The surface covered by the binder was largely a set of β-strands, with nonpolar side chains along them and loops carrying lysines at the margins. It belonged to a peptidase M20 dimerisation domain-containing protein from Protostomia, possibly represented here by a single domain. All structures and outcomes below were computed, and none was measured in a laboratory.

Target sequence: MTEHPSVAVLKEYLRIPSMHPDIDYDPCVAFIKRQASILDLPVDIYGLPKKPVVIVTWKGKNPSLPAILLNSHMDVVPVVMEKWNTHPFEAVTVDGKIYARGAQDMKSIGIQYLEAVKRLRKQGFQPTRTVMLSFLPGK

Starting minibinder, 69 residues: MRIYSADDGTSILFIEIDGEPYFLIAVFSDDDNSAEVYLFNKYGKLVKEAELTDKKDIKSLRNLLKFVQ

A model of the two together, with the target as the first chain:
């Protein structure tokens, strides 16, 4: 095996097309549901048919304590910050790539959260507070 | 109601109602003719959902999400 299984899961997710405009979120939602099912964690879906909000919940030992929200996005926005990039202090363009909010990192972090939950559950850890993992659509 | 901040500036507000913290998730339609709003209490339970169809209310919510960023 030439790569860690968690890296393989992340690569599979990142290869699902989700770049603006006109994103079809159904494959991302299906992928997240499959990962949550492997973890035996409930999934709730809200939002609009073409703009789903997916929430995976890991119930804590004391659900009367405030929950922790770990947010992520399903979309990738490669050029949304062109106006932002004209501001001298807030953005960087390198080798024709634009670094802005909603970029690849916000998509990848959601699966990184799920994989961390997987590792912790294998170790027998259950959090004291409930943990909510959110996967949001783009604008 | 107090408003603390948005996580990404476009989708989530952290708010306080009568001294209790909540978070609100907003999903806007592509044409801005509607928005679905989901209010969660501090325990992560959905306690209210609503559809906004008044364009002034939708615009105000969108501006608020951008402002508290």
């Amino acid at each position: 095996m030439t790569e860690h299984p968690s890296v393989a899961v992340l690569k599979e997710y990142l290869r699902i097309p989700s770049m603006h405009p006109d994103i079809d979120y159904d494959p991302c939602v299906a992928f997240i549901k499959r990962q949550a099912s492997i973890l035996d964690l409930p999934v709730d879906i809200y939002g609009l048919p073409k703009k789903p909000v997916v929430i995976v919940t890991w119930k804590g030992k004391n659900p009367s304590l405030p929950a922790i929200l770990l947010n992520s996005h399903m979309d990738v926005v490669p050029v949304v910050m062109e106006k932002w990039n004209t501001h001298p202090f807030e953005a960087v363009t390198v080798d024709g790539k634009i670094y802005a909010r909603g970029a690849q990192d916000m998509k990848s972090i959601g699966i990184q959260y799920l994989e961390a939950v997987k590792r912790l559950r294998k170790q027998g850890f259950q959090p004291t507070r409930t943990v909510m993992l959110s996967f949001l659509p783009g604008k | 109601m107090r408003i603390y901040s948005a996580d990404d500036g476009t989708s989530i507000l952290f708010i306080e109602i009568d001294g209790e913290p909540y978070f609100l998730i907003a999903v806007f339609s592509d044409d801005d003719n509607s928005a679905e709003v989901y209010l969660f209490n501090k325990y992560g339970k959905l306690v209210k959902e609503a559809e906004l169809t008044d364009k002034k209310d939708i615009k105000s919510l969108r501006n608020l999400l951008k402002f508290v960023q």

Mutations always refer to the binder. Each variant was compared with the parent sequence, the best design up to that point.

## Variant 1

Ser11Leu with Phe23Glu ranked worse, and no reliable binding geometry emerged. Loop residue Ser11 had only grazed target Leu136, whereas Phe23, in the second strand, had rested against target Leu69 and Met132. Placing a carboxylate on that nonpolar patch was the likelier cost.

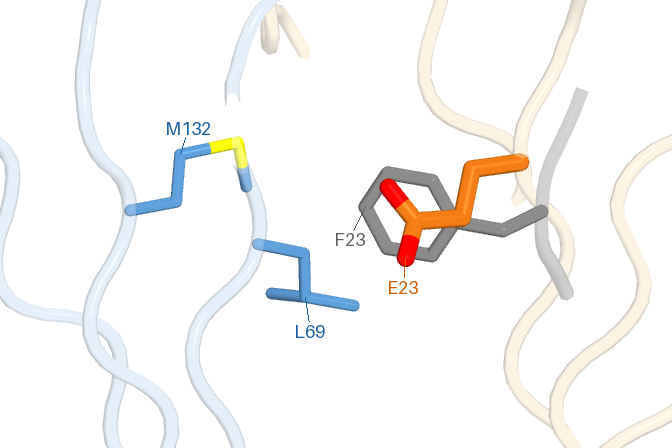
Phe23Glu beside target Leu69 and Met132, with the old side chain gray, the new one orange and target residues blue. Here and below, any dashes link polar atoms that lie close in one sampled model; the discussion ignores those that don't recur across predictions.

## Variant 2

Ser5Gly with Phe67Lys ranked better and became the parent sequence. Neither loop position 5 nor helix position 67 touched the target consistently, before or after, so the contacts left the gain unexplained.

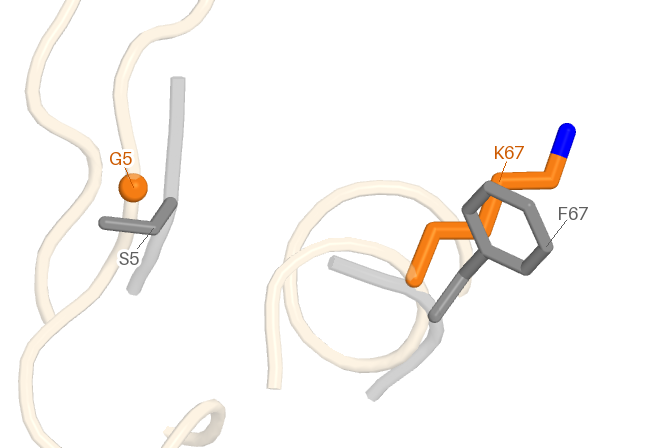
Ser5Gly and Phe67Lys, with no target residue near enough to draw.

## Variant 3

Val27Pro with Lys42Arg was predicted to be highly damaging, leaving the binder's placement uncertain. Val27, in the second strand, had fitted against target Gly47, Leu48 and Lys51. Loop residue Lys42 had touched target Pro66 and formed a backbone hydrogen bond with target Ala67. Proline lacks an amide hydrogen and suits strands poorly, making it the stronger suspect.

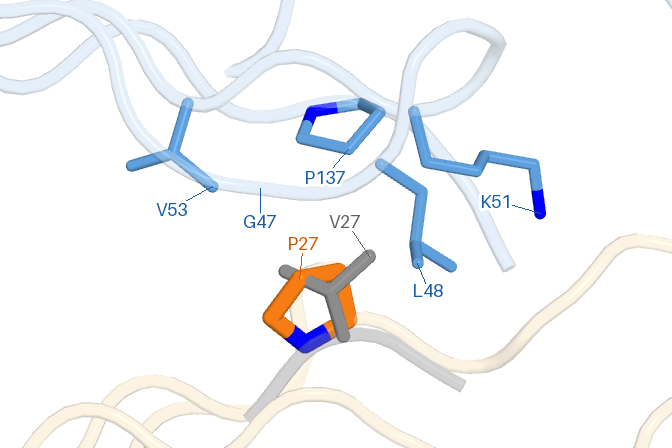
Val27Pro among target Gly47, Leu48, Lys51 and Val53.

## Variant 4

Ile12Ser, Val27Glu, Glu36Arg and Tyr43Asp together ranked far worse, with no dependable model of the complex. Ile12 had lain against target Asn71 and Leu136, Val27 and Glu36 had both met target Leu48, and Tyr43 had covered target Ser64 and Leu65. Losing several hydrophobic side chains at once probably mattered, but blame could not be divided.

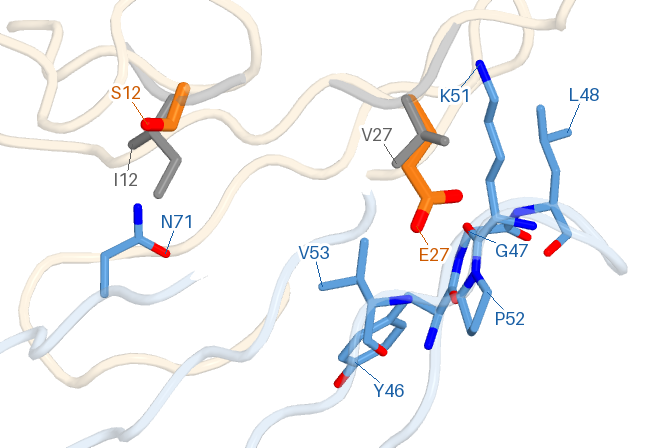
Val27Glu and Ile12Ser laid onto the earlier design's pose, near target Leu48, Lys51 and Asn71.

## Variant 5

The combination of Val27Asp and Phe28Tyr was expected to reduce affinity sharply, and its docking was unresolved. Phe28 had bonded to target Lys51 through its backbone, which tyrosine could also do in principle. Aspartate, a poor strand former, was probably ill suited to replace valine against target Gly47 and Leu48, despite the lysine nearby.

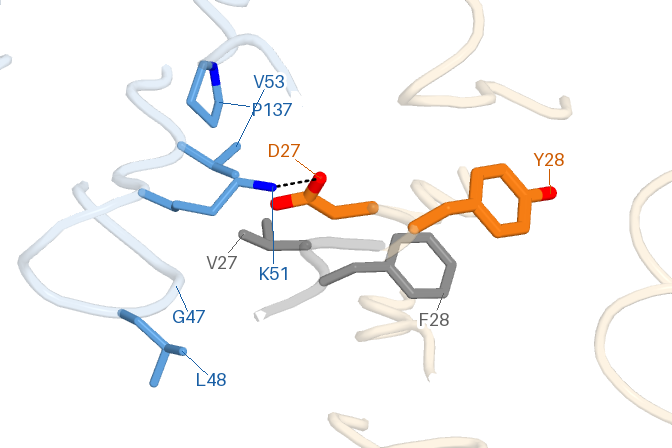
Val27Asp and Phe28Tyr near target Gly47, Leu48 and Lys51.

## Variant 6

Thr10Asn with Glu36Leu was predicted to stabilize the complex, and both were carried forward. Loop position 10 gave up a marginal contact with target His73. In the third strand, Leu36 kept the glutamate's contact with target Leu48 and also reached target Gly47. A better nonpolar match plausibly explained the gain, although neither mutation was tested alone.

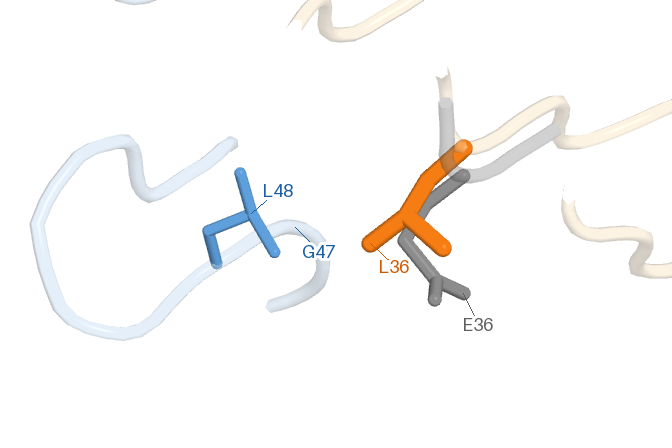
Glu36Leu beside target Gly47 and Leu48.

## Variant 7

Lys42Arg with Arg62Lys was predicted to be tolerated, without displacing the parent sequence. Arg42 retained the backbone bond to target Ala67 but lost contact with target Pro66. In the helix, Lys62 no longer approached the like charge of target Lys139. This tolerance of Arg42 pointed further toward proline as the problem in variant 3.

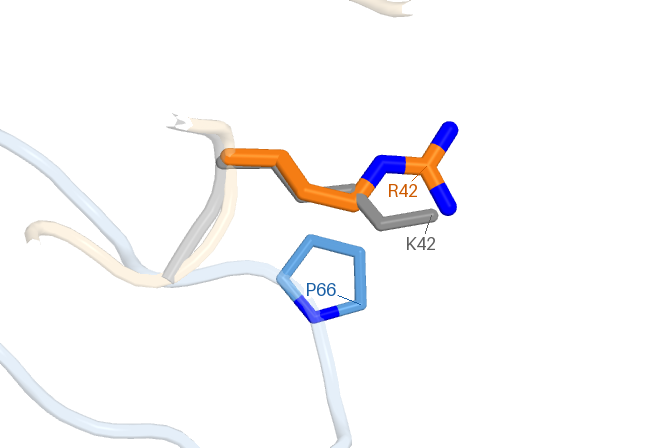
Lys42Arg next to target Pro66.

## Variant 8

Ile25Lys with Tyr38Lys ranked far worse and yielded no trustworthy arrangement of the chains. Ile25 had nestled against target Val53 and Leu136. Tyr38, on the neighboring strand, had covered target Tyr46 and Gly47 and hydrogen-bonded to the glycine's backbone. Burying charges in this largely nonpolar area was probably costly.

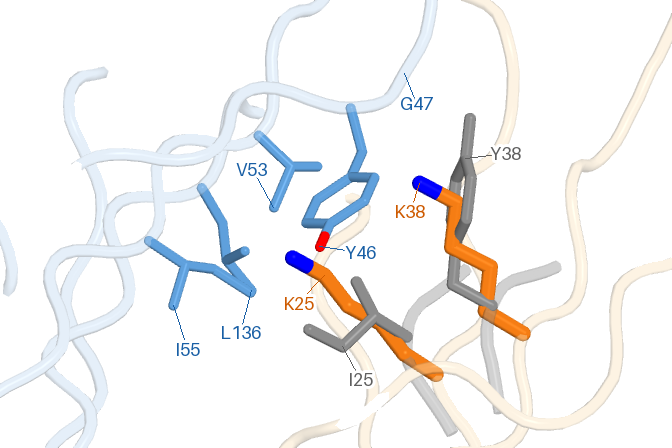
Ile25Lys and Tyr38Lys laid onto the earlier design's pose, near target Tyr46, Gly47, Val53 and Leu136.

## Variant 9

The design carrying Ile12Asn and Leu36Gln was expected to be a much weaker binder. In the first strand, Asn12 only brushed target Asn71 and Leu136, while Gln36 kept target Leu48 but lost Gly47. Binder Phe23 also left target Met132, although binder Asp7 reached target His73. Since earlier parents had managed with a polar residue at 36, the loss of isoleucine seemed more serious.

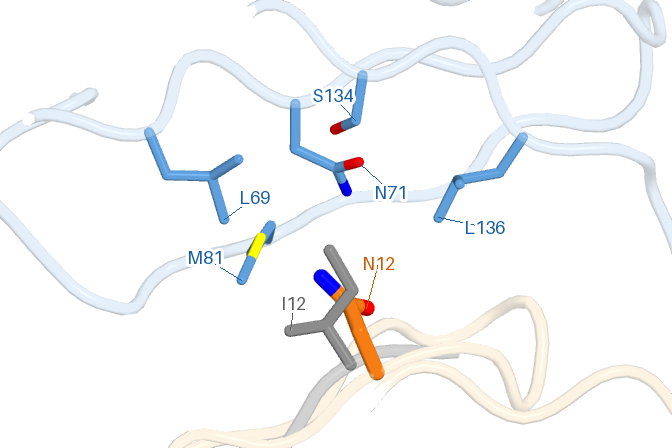
Ile12Asn near target Leu69, Asn71 and Leu136.

## Variant 10

Asp7Lys, Gly9Ala, Phe23Gly and Phe40Trp were jointly predicted to destabilize the complex. Loop position 7 lost its hydrogen bond to target Asn71, and position 9 its light touch on target His73. Gly23 left target Leu69 and Met132, while Trp40, in the third strand, kept target Tyr46 and Met132 but lost Ile55. Binder Arg2 gained backbone bonds to target Ala67 and Leu69, apparently too little compensation for the lost contacts.

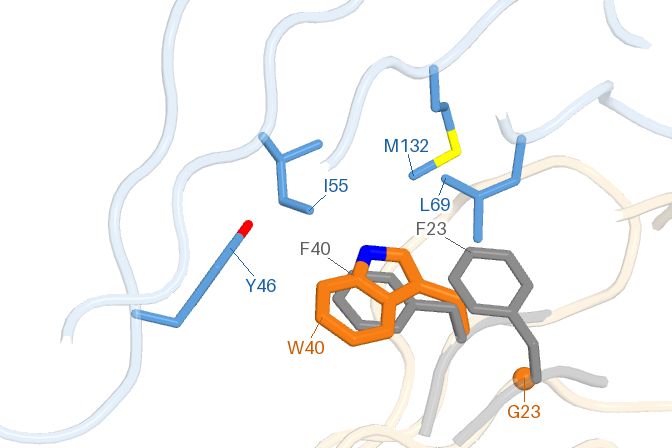
Phe40Trp and Phe23Gly near target Tyr46, Ile55, Leu69 and Met132.

## Variant 11

Leu46Val with Arg62Glu ranked about level with the parent sequence and was not retained. Loop residue Val46 sat more firmly against target Tyr46, and Glu62 replaced a like-charge encounter with a salt bridge to target Lys139. Exposed ion pairs often contribute little because water competes for them, which may have applied here.

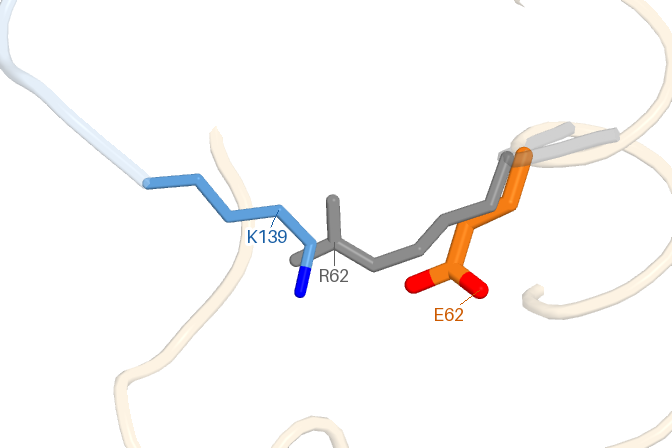
Arg62Glu beside target Lys139.

## Variant 12

Met1Gln, Leu13Ala, Pro21Glu and Val68Ser together were expected to enhance affinity greatly, and this variant became the parent sequence. None of these positions, spread over the N-terminus, the first two strands and the helix, contacted the target steadily before or after.

The changes appeared elsewhere. Binder Arg2 gained a backbone bond to target Leu69, Ile3 met the same leucine, and Tyr4 settled against target Ile68. Meanwhile, binder Phe14 left target Leu69 and binder Lys42 left target Pro66. The mutations may have indirectly helped the N-terminal segment lie along the target strand, but none could be credited individually.

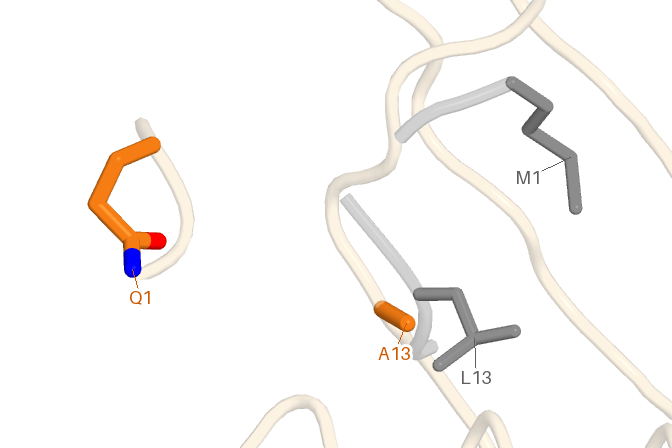
Met1Gln and Leu13Ala, with the old binder laid onto the new pose and no target residue near enough to draw.

## Variant 13

Gly5Leu with Asp7Asn ranked far worse. The backbone bond from Gly5 to target Tyr113 disappeared, as did the faint contact of Asp7 with target Met106. Binder residues 2 to 4 also lost their hold on target Leu69. A bulky side chain at position 5 may have dislodged the whole segment.

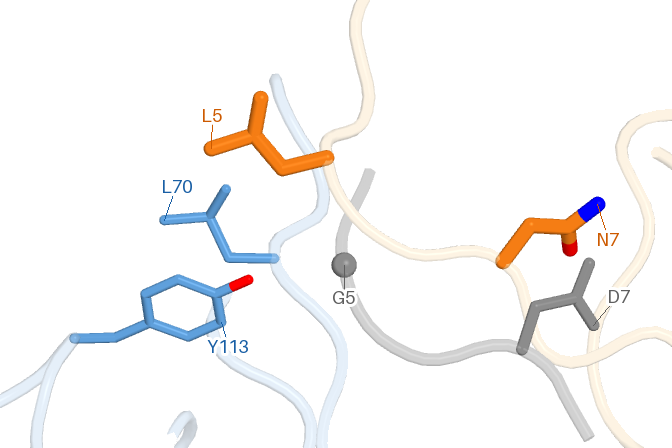
Gly5Leu and Asp7Asn near target Leu70 and Tyr113, with the old binder laid onto the new pose.

## Variant 14

Ile12Leu with Tyr43Phe left predicted affinity essentially unchanged, and the parent sequence stood. Leu12 kept target Leu69 and Asn71 but lost Leu136. Loop residue Phe43 kept target Ser64 and Leu65 but lost Pro66, and binder Ala6 left target Ser72. Preserving hydrophobic bulk seemed sufficient at both mutated sites, with the tyrosine hydroxyl apparently dispensable.

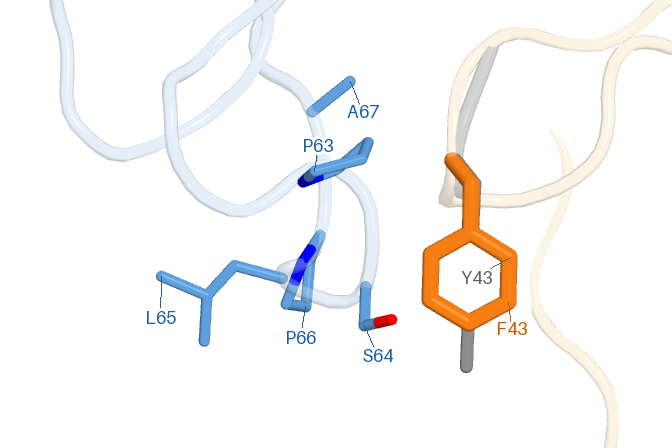
Tyr43Phe along the target loop from Pro63 to Ala67.

## Variant 15

Arg2Leu with Val27Met was predicted to be damaging. Leu2 preserved the backbone bond to target Leu69 and touched target Ile68, but binder Tyr4 and Phe23 lost that isoleucine. Met27 stayed against target Lys51 and exchanged target Leu48 for Gly47 and Val53, while binder Ile12 left target Leu136. The larger methionine may have fitted less neatly than valine, though either mutation could have been responsible.

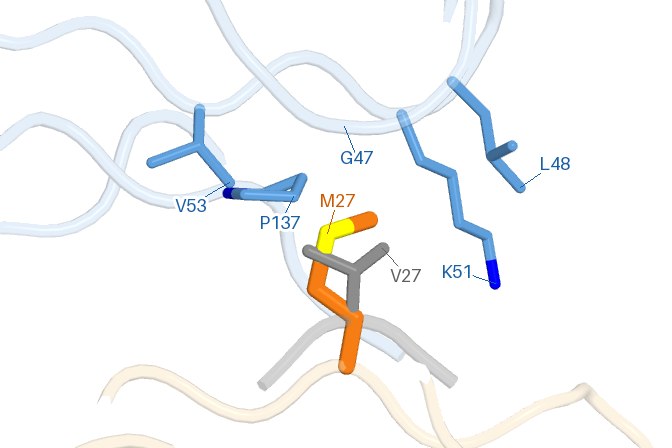
Val27Met among target Gly47, Leu48, Lys51 and Val53.

## Variant 16

Arg2Ile with Tyr43Gln was predicted to destabilize the complex severely. Ile2 lost the backbone bond to target Leu69 and merely skimmed target Ala67. Gln43 hydrogen-bonded to the backbone of target Ser64 but no longer covered target Leu65 and Pro66. Binder Ala6, Ile12 and Phe23 shed contacts too. The new polar bond apparently could not offset these losses.

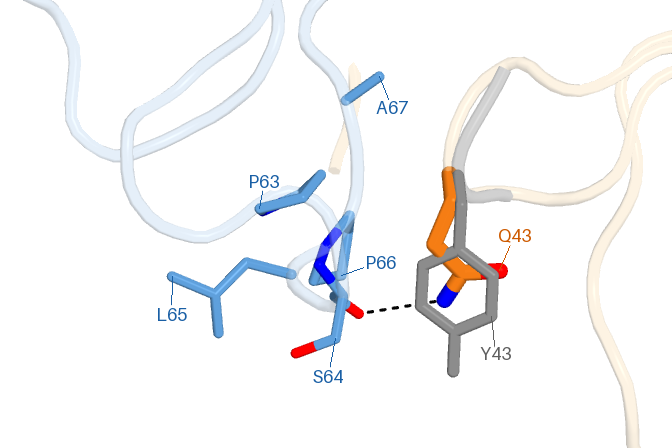
Tyr43Gln beside target Ser64, Leu65 and Pro66.

## Variant 17

Arg2Lys with Phe28Ile ranked far worse. Both positions kept their backbone bonds, to target Leu69 and Lys51 respectively. Binder Phe23 lost target Ile68 and binder Ile25 lost target Leu136, but these modest shifts did not readily account for so large a decline.

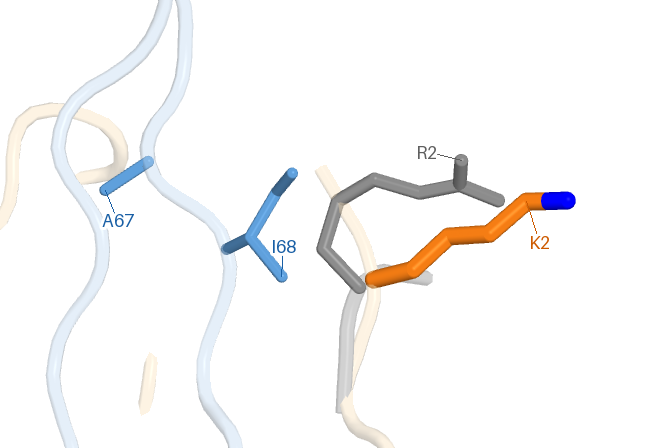
Arg2Lys near target Ala67 and Ile68.

## Variant 18

Combining the loop mutations Tyr4Asp, Ala6Leu, Lys42Phe and Gly44Met gave a design expected to be a much weaker binder. Asp4 kept its backbone bonds to target Leu69 and Asn71 but lost the ring's contacts with target Ile68 and Leu70. Leu6 traded target Ser72 for Asp105, Phe42 added target Pro66, and Met44 pressed more closely against target Ala67 and Met132. Binder Phe23 also left target Ile68. Uncovering that isoleucine and its neighboring leucine plausibly outweighed the additions.

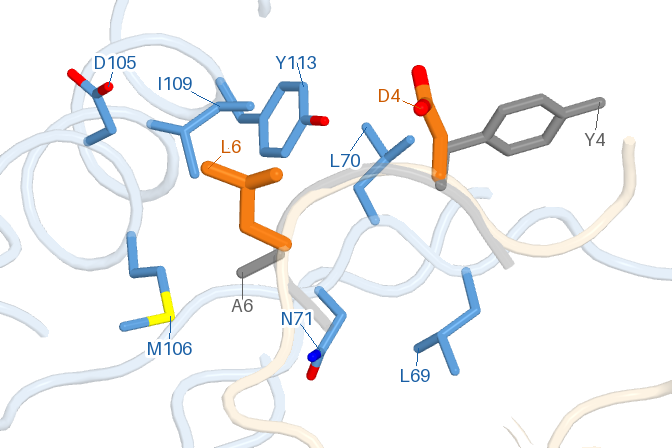
Ala6Leu and Tyr4Asp near target Leu69, Leu70, Asn71 and Met106.

## The final design and the target's preferences

Variant 12 was the best overall, ranking far better than the start with a confidently predicted interface. It carried Met1Gln, Ser5Gly, Thr10Asn, Leu13Ala, Pro21Glu, Glu36Leu, Phe67Lys and Val68Ser.

Final sequence: QRIYGADDGNSIAFIEIDGEEYFLIAVFSDDDNSALVYLFNKYGKLVKEAELTDKKDIKSLRNLLKKSQ

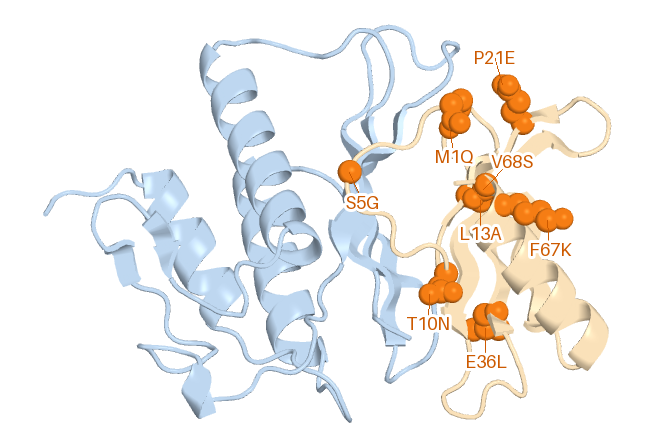
The final complex, with the target pale blue, the binder pale orange and side chains differing from the start as orange spheres.

Because mutations always came in groups, the preferences at single positions remained inferences. The predictions favored an N-terminal segment paired through its backbone with target Leu69 and Asn71. It did best with Arg2, an aromatic Tyr4 over target Ile68 and Leu70, and small residues at 5 and 6.

Across the binder's sheet, they favored hydrophobic side chains: isoleucine or leucine at 12, Phe23 against target Leu69 and Met132, and Ile25 against target Val53 and Leu136. Val27 and Leu36 suited target Leu48, aromatic residues at 38 and 40 covered target Tyr46, and Phe28 was best left alone. Position 43 appeared to need an aromatic ring against the target loop around Leu65.

The predictions argued against charged or small polar residues at these hydrophobic sites, proline at 27 and bulk at 5. An added salt bridge from position 62 to target Lys139 brought no evident benefit, whereas the largest predicted gain came from positions that made no steady contact with the target.